# Mutating a nanobody against a Faecalibacterium Fic protein

The target is a Fic family protein from Faecalibacterium, possibly just one domain of it.

Target sequence: MEPAEPSCDGAQTDLLSYCTVPRIRQEIAAFLGIKTASYAIRQYVLPLVETSKLKMTIPDRPGSPRQTYYKARVFGQSKITACQSYWTGRLFA

Starting nanobody (VHH), numbered sequentially along the chain: QVQLVESGGGLVQAGGSLRLSCAASERTSSIPVMGWFRQAPGKEREFVAAILWYFGRTDYADSVKGRFTISRDNNKNTISLQMNSLKPEDTAVYYCAAALAVLGRTRAERYDHWGQGTQVTVSS

Predicted starting complex, target first:
Amino acid sequence: MEPAEPSCDGAQTDLLSYCTVPRIRQEIAAFLGIKTASYAIRQYVLPLVETSKLKMTIPDRPGSPRQTYYKARVFGQSKITACQSYWTGRLFA
Amino acid sequence: QVQLVESGGGLVQAGGSLRLSCAASERTSSIPVMGWFRQAPGKEREFVAAILWYFGRTDYADSVKGRFTISRDNNKNTISLQMNSLKPEDTAVYYCAAALAVLGRTRAERYDHWGQGTQVTVSS
């Protein structure tokens, strides 16, 4: 796994800005500089989907090879926490 | 390949100002990050500032916050570094750099393209 030195607020803000148009997994991984697309999605995208900051274009089929992710139009969450909780609270296999 | 050319370096008295520029090839429109690093004699190359090209977000090293401003000029495909309140400790070769990815942009090894450098000397 590539060692990461993300600025947690920076990485989230960067990704939300990048996804103002729909992006596929490989584009997101390349944008972040992460070699493994599945890791990039699990670590950076899924937490934002869980908190409704990002949405899927094919929500009924989360694993679709055609899936793209885009920034939610209304940025209304009040429970977003610091980068530390992002890293510690969202790990899945 | 992207080519980066710095300009604007020189000798300035402490408290003075300089503006560095970095001209980039047409390919920088596809590069999300540009930044400035510096290297003083006997020291490692250190991060100074970075800007996300299309979104304008900036990052600064703590040592330069409030004194230096990185900016972009979309019309000229350039970035600039306005350096105010210069100190002798700011004396270094300043390098323009570009990265293809946004994570780790304060780390020099994440940058894929580098300019030749421009000398900035701040005399007391």

All structures and binding outcomes here are computer predictions, not measurements.

## R57D/R105G

This variant replaces two binder arginines, R57 in CDR2 and R105 in CDR3. Neither has known contacts, because the starting design, our first baseline, has no reliable pose on the target. Predicted affinity is lower. The variant is also poorly placed, so contacts cannot explain the loss.

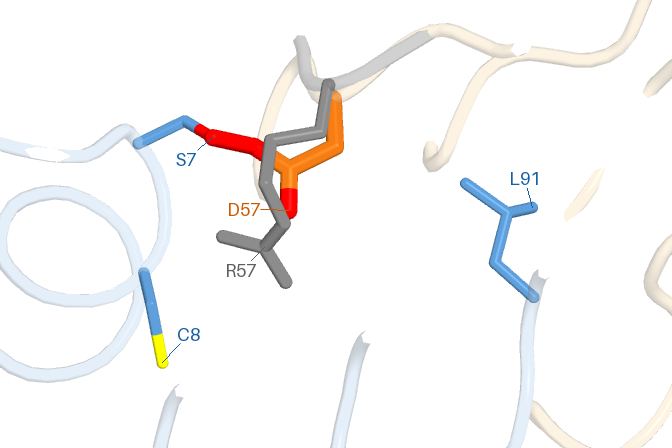
R57D near target S7, C8 and L91, with the old binder overlaid on the new pose (old side chain gray, new one orange, target residues blue). The close-ups each come from a single predicted structure, whose polar contacts are dashed; some don't hold up in repeat predictions, and the text doesn't count them.

## F55Y/G104D

Binder F55 in CDR2 gains a hydroxyl, and G104 in CDR3 becomes an acid. The pair comes out behind in the prediction. Aspartate restricts a backbone more than glycine does, but with the pose still uncertain, neither mutation can be blamed.

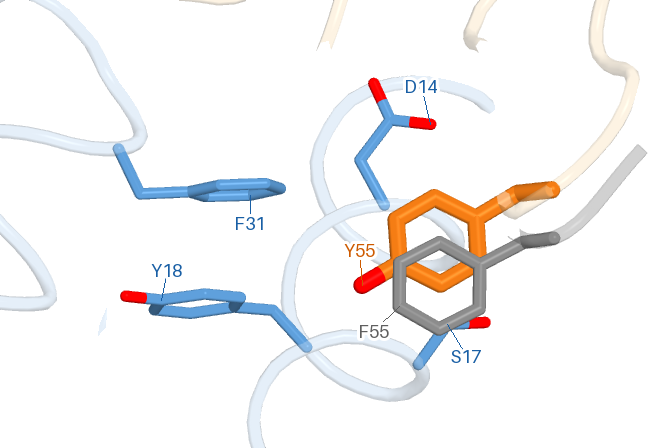
F55Y with target D14, S17, Y18 and F31.

## A101V/V102G

In the binder's CDR3, position 101 grows a branched side chain while 102 loses one. Predicted affinity drops, and there is still no trustworthy interface to interpret.

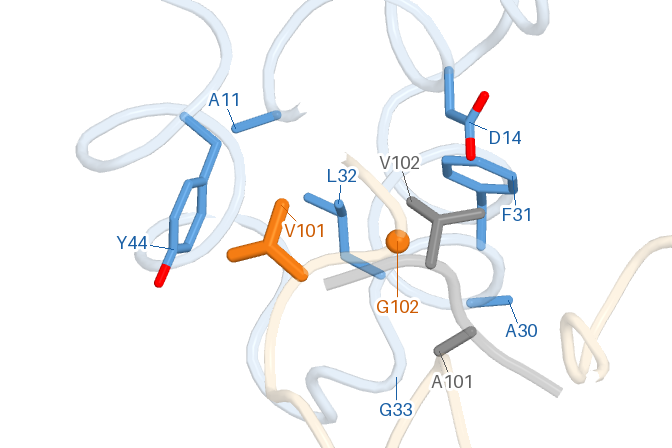
A101V/V102G with target A11, D14, F31, L32 and Y44 among the residues drawn.

## R110L

A hydrophobic leucine replaces binder R110, later in CDR3. This comes out behind the baseline in the prediction. Docking remains unresolved, leaving the cause open.

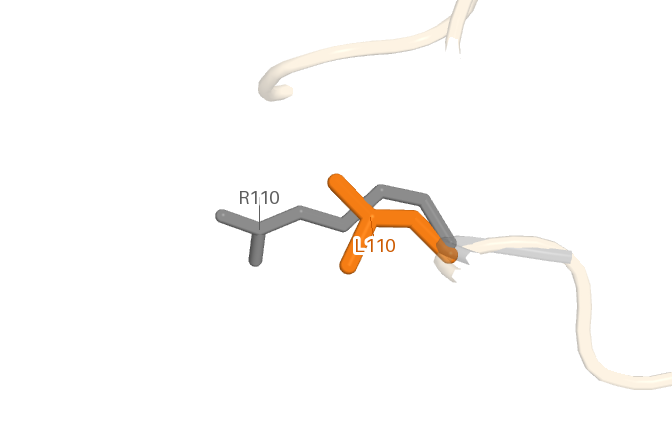
R110L, with the old binder overlaid on the new pose and no target residue near enough to draw.

## A101W/R105Y

Two large aromatics enter the binder's CDR3, replacing a small alanine and a charged arginine. Predicted affinity is lower. Such rings often anchor interfaces, but these produce no dependable pose.

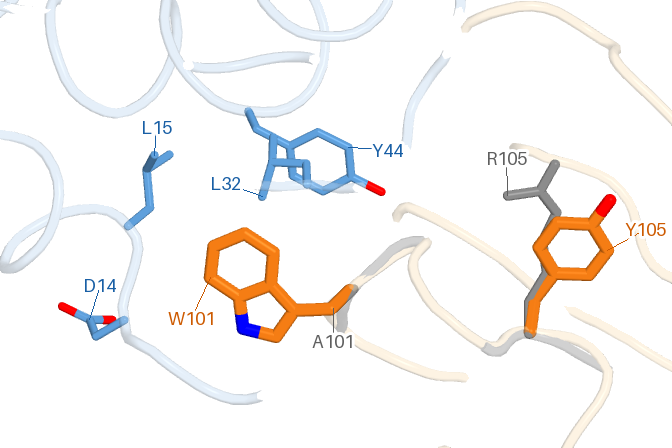
A101W/R105Y near target D14, L15, L32 and Y44, with the old binder overlaid on the new pose.

## R105Y/R110M

Here two of the binder's CDR3 arginines become neutral residues. The prediction puts this variant behind too, again without a clear binding mode to show why.

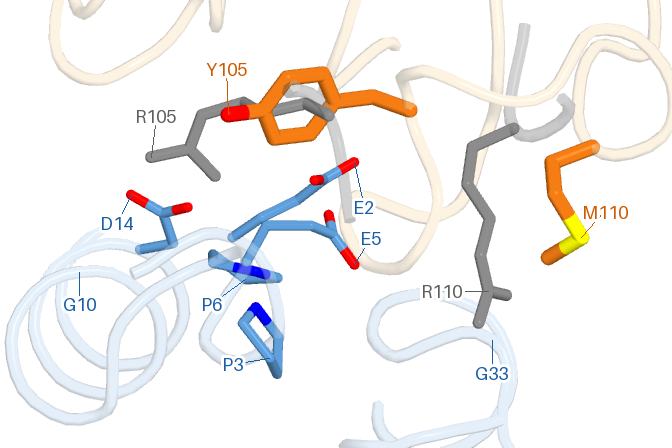
R105Y/R110M with target E2, E5, D14 and G33 among the residues drawn.

## P32F/A101G

Binder P32 in CDR1 becomes an aromatic, and A101 in CDR3 loses its methyl group. Predicted affinity is higher, and this becomes the baseline.

A credible pose now appears. Binder F32 packs against Y18 and F31, both helical residues of the target, while binder G101 grazes target A30, F31, L32 and G33. The new ring plausibly suits that aromatic patch, and glycine may let CDR3 lie close to the surface. The two arrive together, so they share the credit.

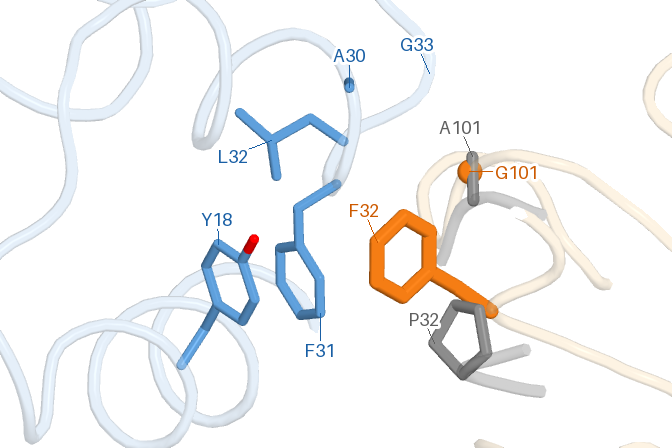
P32F/A101G with target Y18, A30, F31, L32 and G33.

## Y54D

Binder Y54 in CDR2, which makes no consistent contact with the target, becomes aspartate. The variant comes out ahead in the prediction and is carried forward. D54 has no lasting contact either, so the gain has no direct explanation, though an effect on loop shape or overall charge is possible.

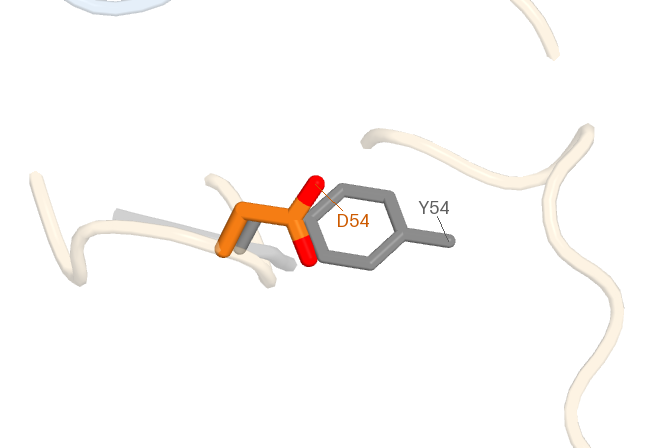
Y54D, with no target residue near enough to draw.

## L52H/F55Y

Both mutations are in the binder's CDR2, where L52 rests against target D14 and F55 against target S17 and F31. Predicted affinity is far lower, and the pose is no longer reliable. A polar histidine ring may fit poorly in the space leucine fills, although this pair cannot isolate that effect.

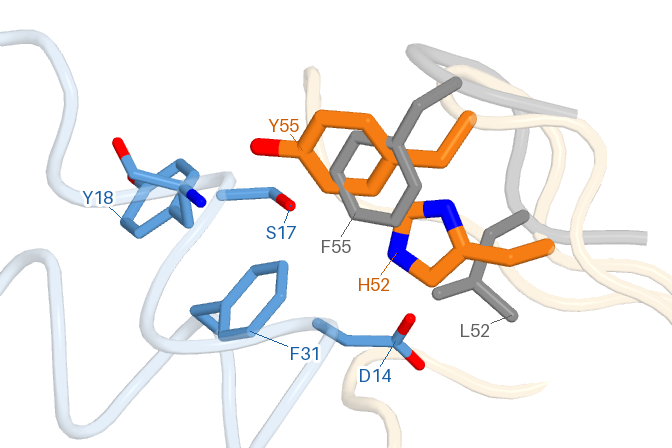
L52H/F55Y with target D14, S17, Y18 and F31.

## R57D/R110S

Binder R57 packs against target T13 and forms a salt bridge with target D14, while binder R110 only brushes target G33. Replacing both puts the variant far behind in the prediction, with no settled pose. An aspartate at 57 would face the target's own aspartate, so repulsion is a reasonable suspect, but R110S may contribute.

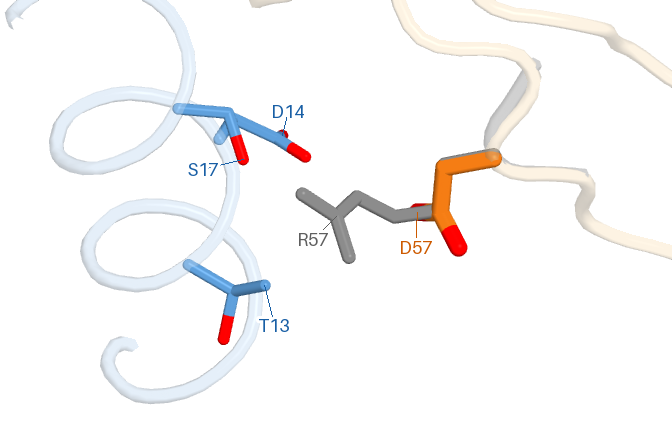
R57D near target T13, D14 and S17, with the variant overlaid on the earlier pose.

## L100E/D112Q

In the binder's CDR3, L100 lightly touches target A30 and F31, and D112 has no stable contact. Swapping them for glutamate and glutamine gives higher predicted affinity and a new baseline. E100 just reaches target A30 and G33, and Q112 has no regular partner. These marginal contacts do not account for the improvement.

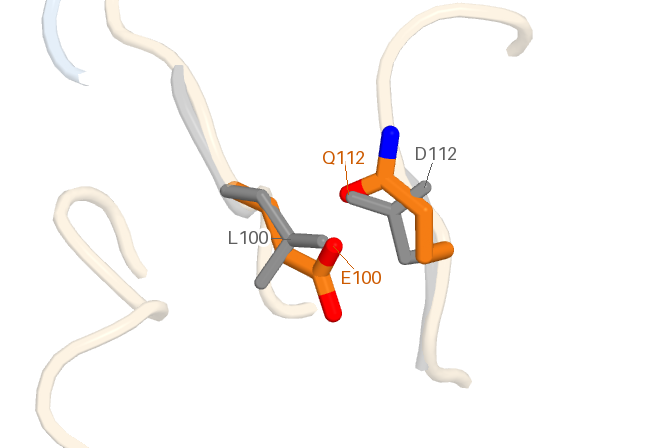
L100E/D112Q, with no target residue near enough to draw.

## L52I/R57K/G101D/R110G

Four binder positions change. L52 and R57 both meet target D14, and G101 skims target A30 through G33. In this baseline, R110 hydrogen-bonds to the backbone of target G33.

Predicted affinity falls sharply, and the model can no longer place the binder with confidence. Aspartate may crowd the close approach at 101, and isoleucine's branching may disturb the fit at 52, but four simultaneous mutations leave the cause unassigned.

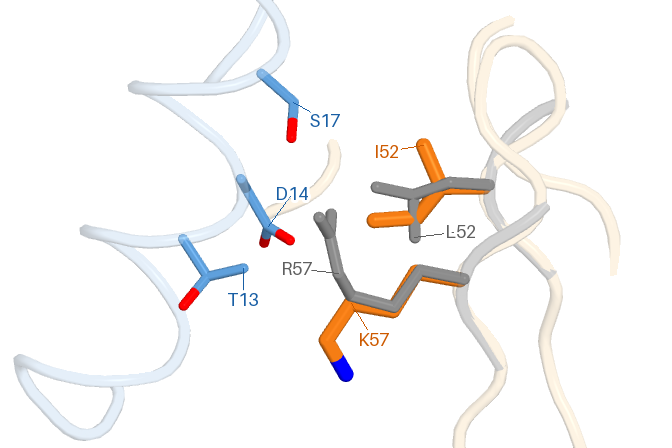
L52I/R57K near target T13, D14 and S17, with the variant overlaid on the earlier pose.

## R57N/E100L

Asparagine replaces binder R57, which contacts target T13 and D14. Binder E100, at the edge of target A30 and G33, reverts to leucine. Predicted affinity is about unchanged, and the baseline stays.

N57 hydrogen-bonds to target S17, L100 grazes target A30 and F31, and binder R107 now packs against target P3. The salt bridge from 57 seems dispensable, perhaps because the new contacts compensate.

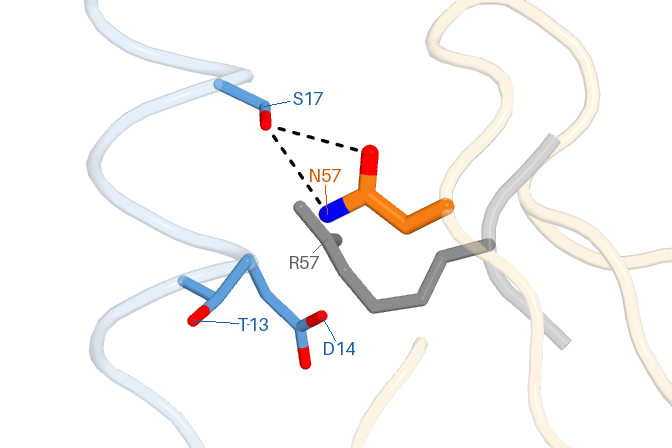
R57N with target T13, D14 and S17.

## F55L/R107E

Binder F55 lies against target S17, Y18 and F31, whereas binder R107 in CDR3 has no persistent contact. With leucine and glutamate there, the prediction is roughly level, so neither is kept.

L55 reaches the same three residues, E107 remains unengaged, and binder F32 adds packing against target A30. Position 55 apparently can cover its patch without an aromatic ring.

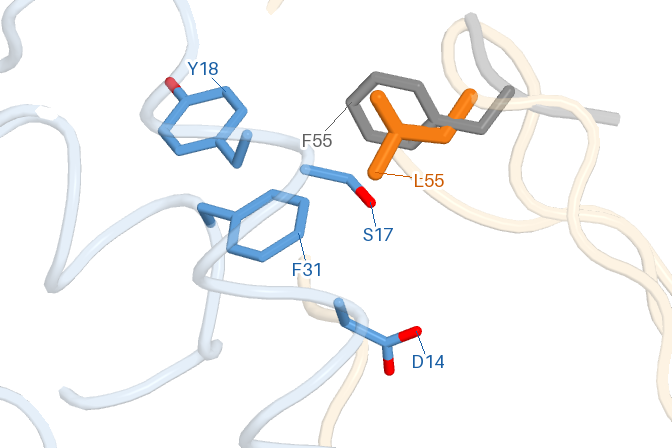
F55L with target D14, S17, Y18 and F31.

## F32P/E100K/R107K/A108P

Binder F32, which packs against target Y18 and F31, reverts to proline. In CDR3, the peripheral E100 reverses charge, and R107 and A108, neither in regular contact, also change. This variant comes out behind in the prediction.

P32 loses target Y18 and only brushes target F31. Binder K100 stays marginal, K107 and P108 find no partners, and R110 gains a hydrogen bond to the backbone of target L32. Lost aromatic packing is the most visible explanation, though it is not isolated.

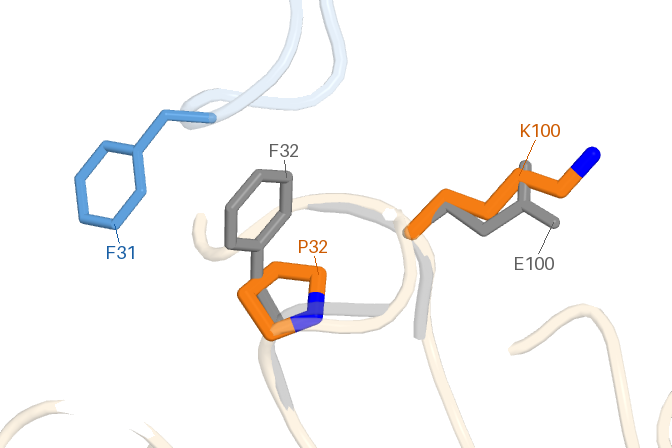
F32P/E100K with target F31, the old binder overlaid on the new pose.

## F55Y

Now the hydroxyl alone is added to binder F55, the ring against target S17, Y18 and F31. Predicted affinity barely moves, and the baseline stands. Y55 keeps S17 and Y18 but loses F31. This tolerance suggests that G104D and L52H drove the earlier paired losses, although those baselines differed.

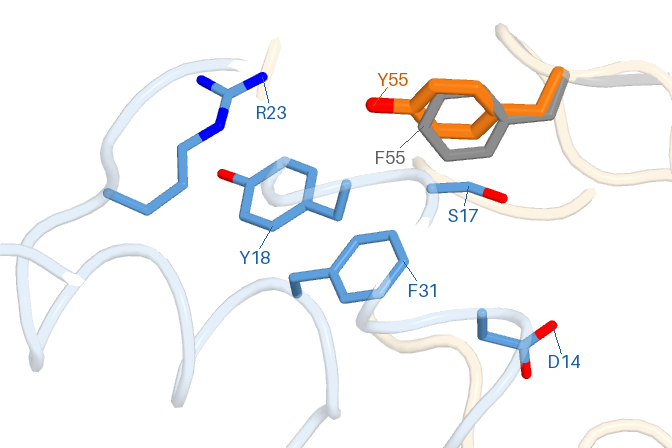
F55Y with target D14, S17, Y18, R23 and F31.

## R107K

Binder R107, with no consistent target partner, becomes lysine and keeps its charge. The prediction is essentially a tie, so the mutation is not kept. K107 is equally unengaged, as expected of a position outside the core interface.

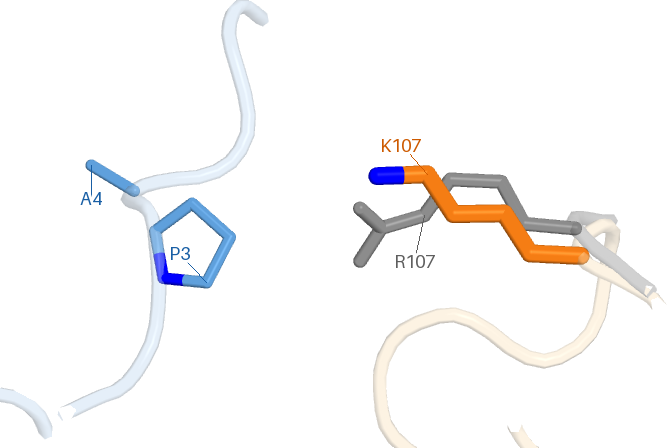
R107K with target P3 and A4.

## R105Y

Binder R105 forms a salt bridge with target D14, and here it alone becomes tyrosine. Predicted affinity is lower.

Y105 makes no lasting contact. Binder F32 picks up target A30 and binder F55 picks up target D14, but evidently not enough to compensate. This single mutation is good evidence that the charge pair matters, and it fits the earlier losses in variants lacking R105.

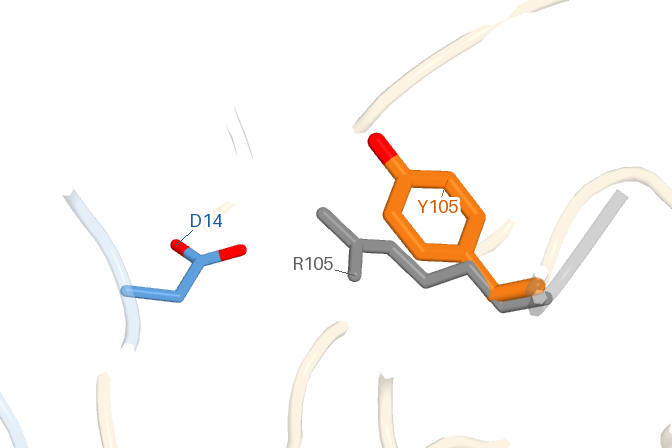
R105Y with target D14.

## F55Y/R57H/T106N/R110K

In the binder's CDR2, F55 packs against target S17, Y18 and F31, and R57 meets target T13 and D14. In CDR3, T106 has no stable contact, and R110 bonds to the backbone of target G33. With all four replaced, the variant comes out ahead in the prediction and becomes the baseline.

The pose shifts. Y55 packs against target S17 and Y18, H57 only grazes target T13 and D14, N106 has no regular partner, and K110 brushes target M1. A salt bridge and a hydrogen bond are gone, so individual contacts do not explain the gain. The binder may simply sit better as a whole.

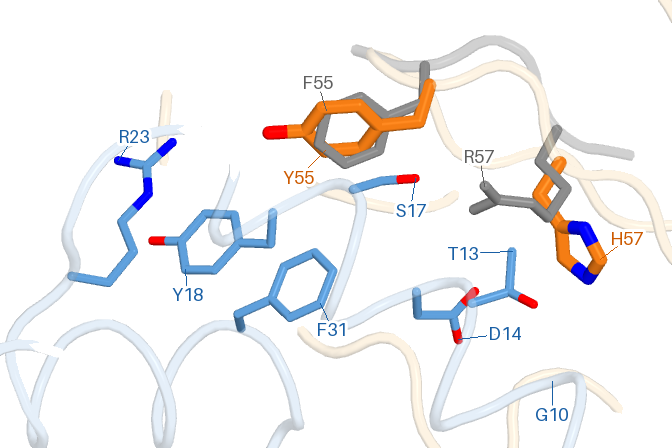
F55Y/R57H with target T13, D14, S17, Y18 and F31 among the residues drawn.

## The resulting design

That last variant is the best overall, with a confidently modelled interface and far higher predicted affinity than the start. It carries P32F/Y54D/F55Y/R57H/L100E/A101G/T106N/R110K/D112Q.

Final sequence: QVQLVESGGGLVQAGGSLRLSCAASERTSSIFVMGWFRQAPGKEREFVAAILWDYGHTDYADSVKGRFTISRDNNKNTISLQMNSLKPEDTAVYYCAAAEGVLGRNRAEKYQHWGQGTQVTVSS

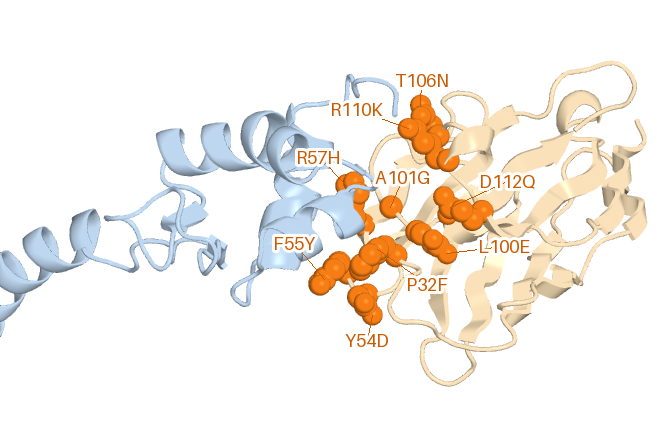
The final complex, with the target pale blue, the binder pale orange and side chains that differ from the start as orange spheres.

## What this target wants from a binder

The predictions favor hydrophobic packing on the target's helical surface, supported by backbone hydrogen bonds and a salt bridge. Binder V102 packs against target D14, F31 and L32, and binder L103 against target A11, L32, I34 and Y44. Their backbones also hydrogen-bond to those of target F31 and L32, respectively. Both look worth keeping as aliphatic residues, though L103 is never mutated and V102 changes only in a pair.

Around that core, the predictions favor an aromatic at binder position 32 for target Y18 and F31, and a sizeable, largely nonpolar residue at 55 (F, Y or L) for target S17 and Y18. Target D14 is best served by arginine at binder 105 and leucine at 52. Glycine at 101 appears to suit the close approach of CDR3.

Binder position 57 accepts asparagine or histidine in the combinations tried, and 107 looks permissive. The gains from Y54D and L100E/D112Q lack a contact explanation, so they may not transfer to other binders.

The clearest thing to avoid is giving up the R105 salt bridge. On evidence from combined mutations only, the predictions also disfavor an acid at 57, proline at 32, a larger side chain at 101 and replacing L52.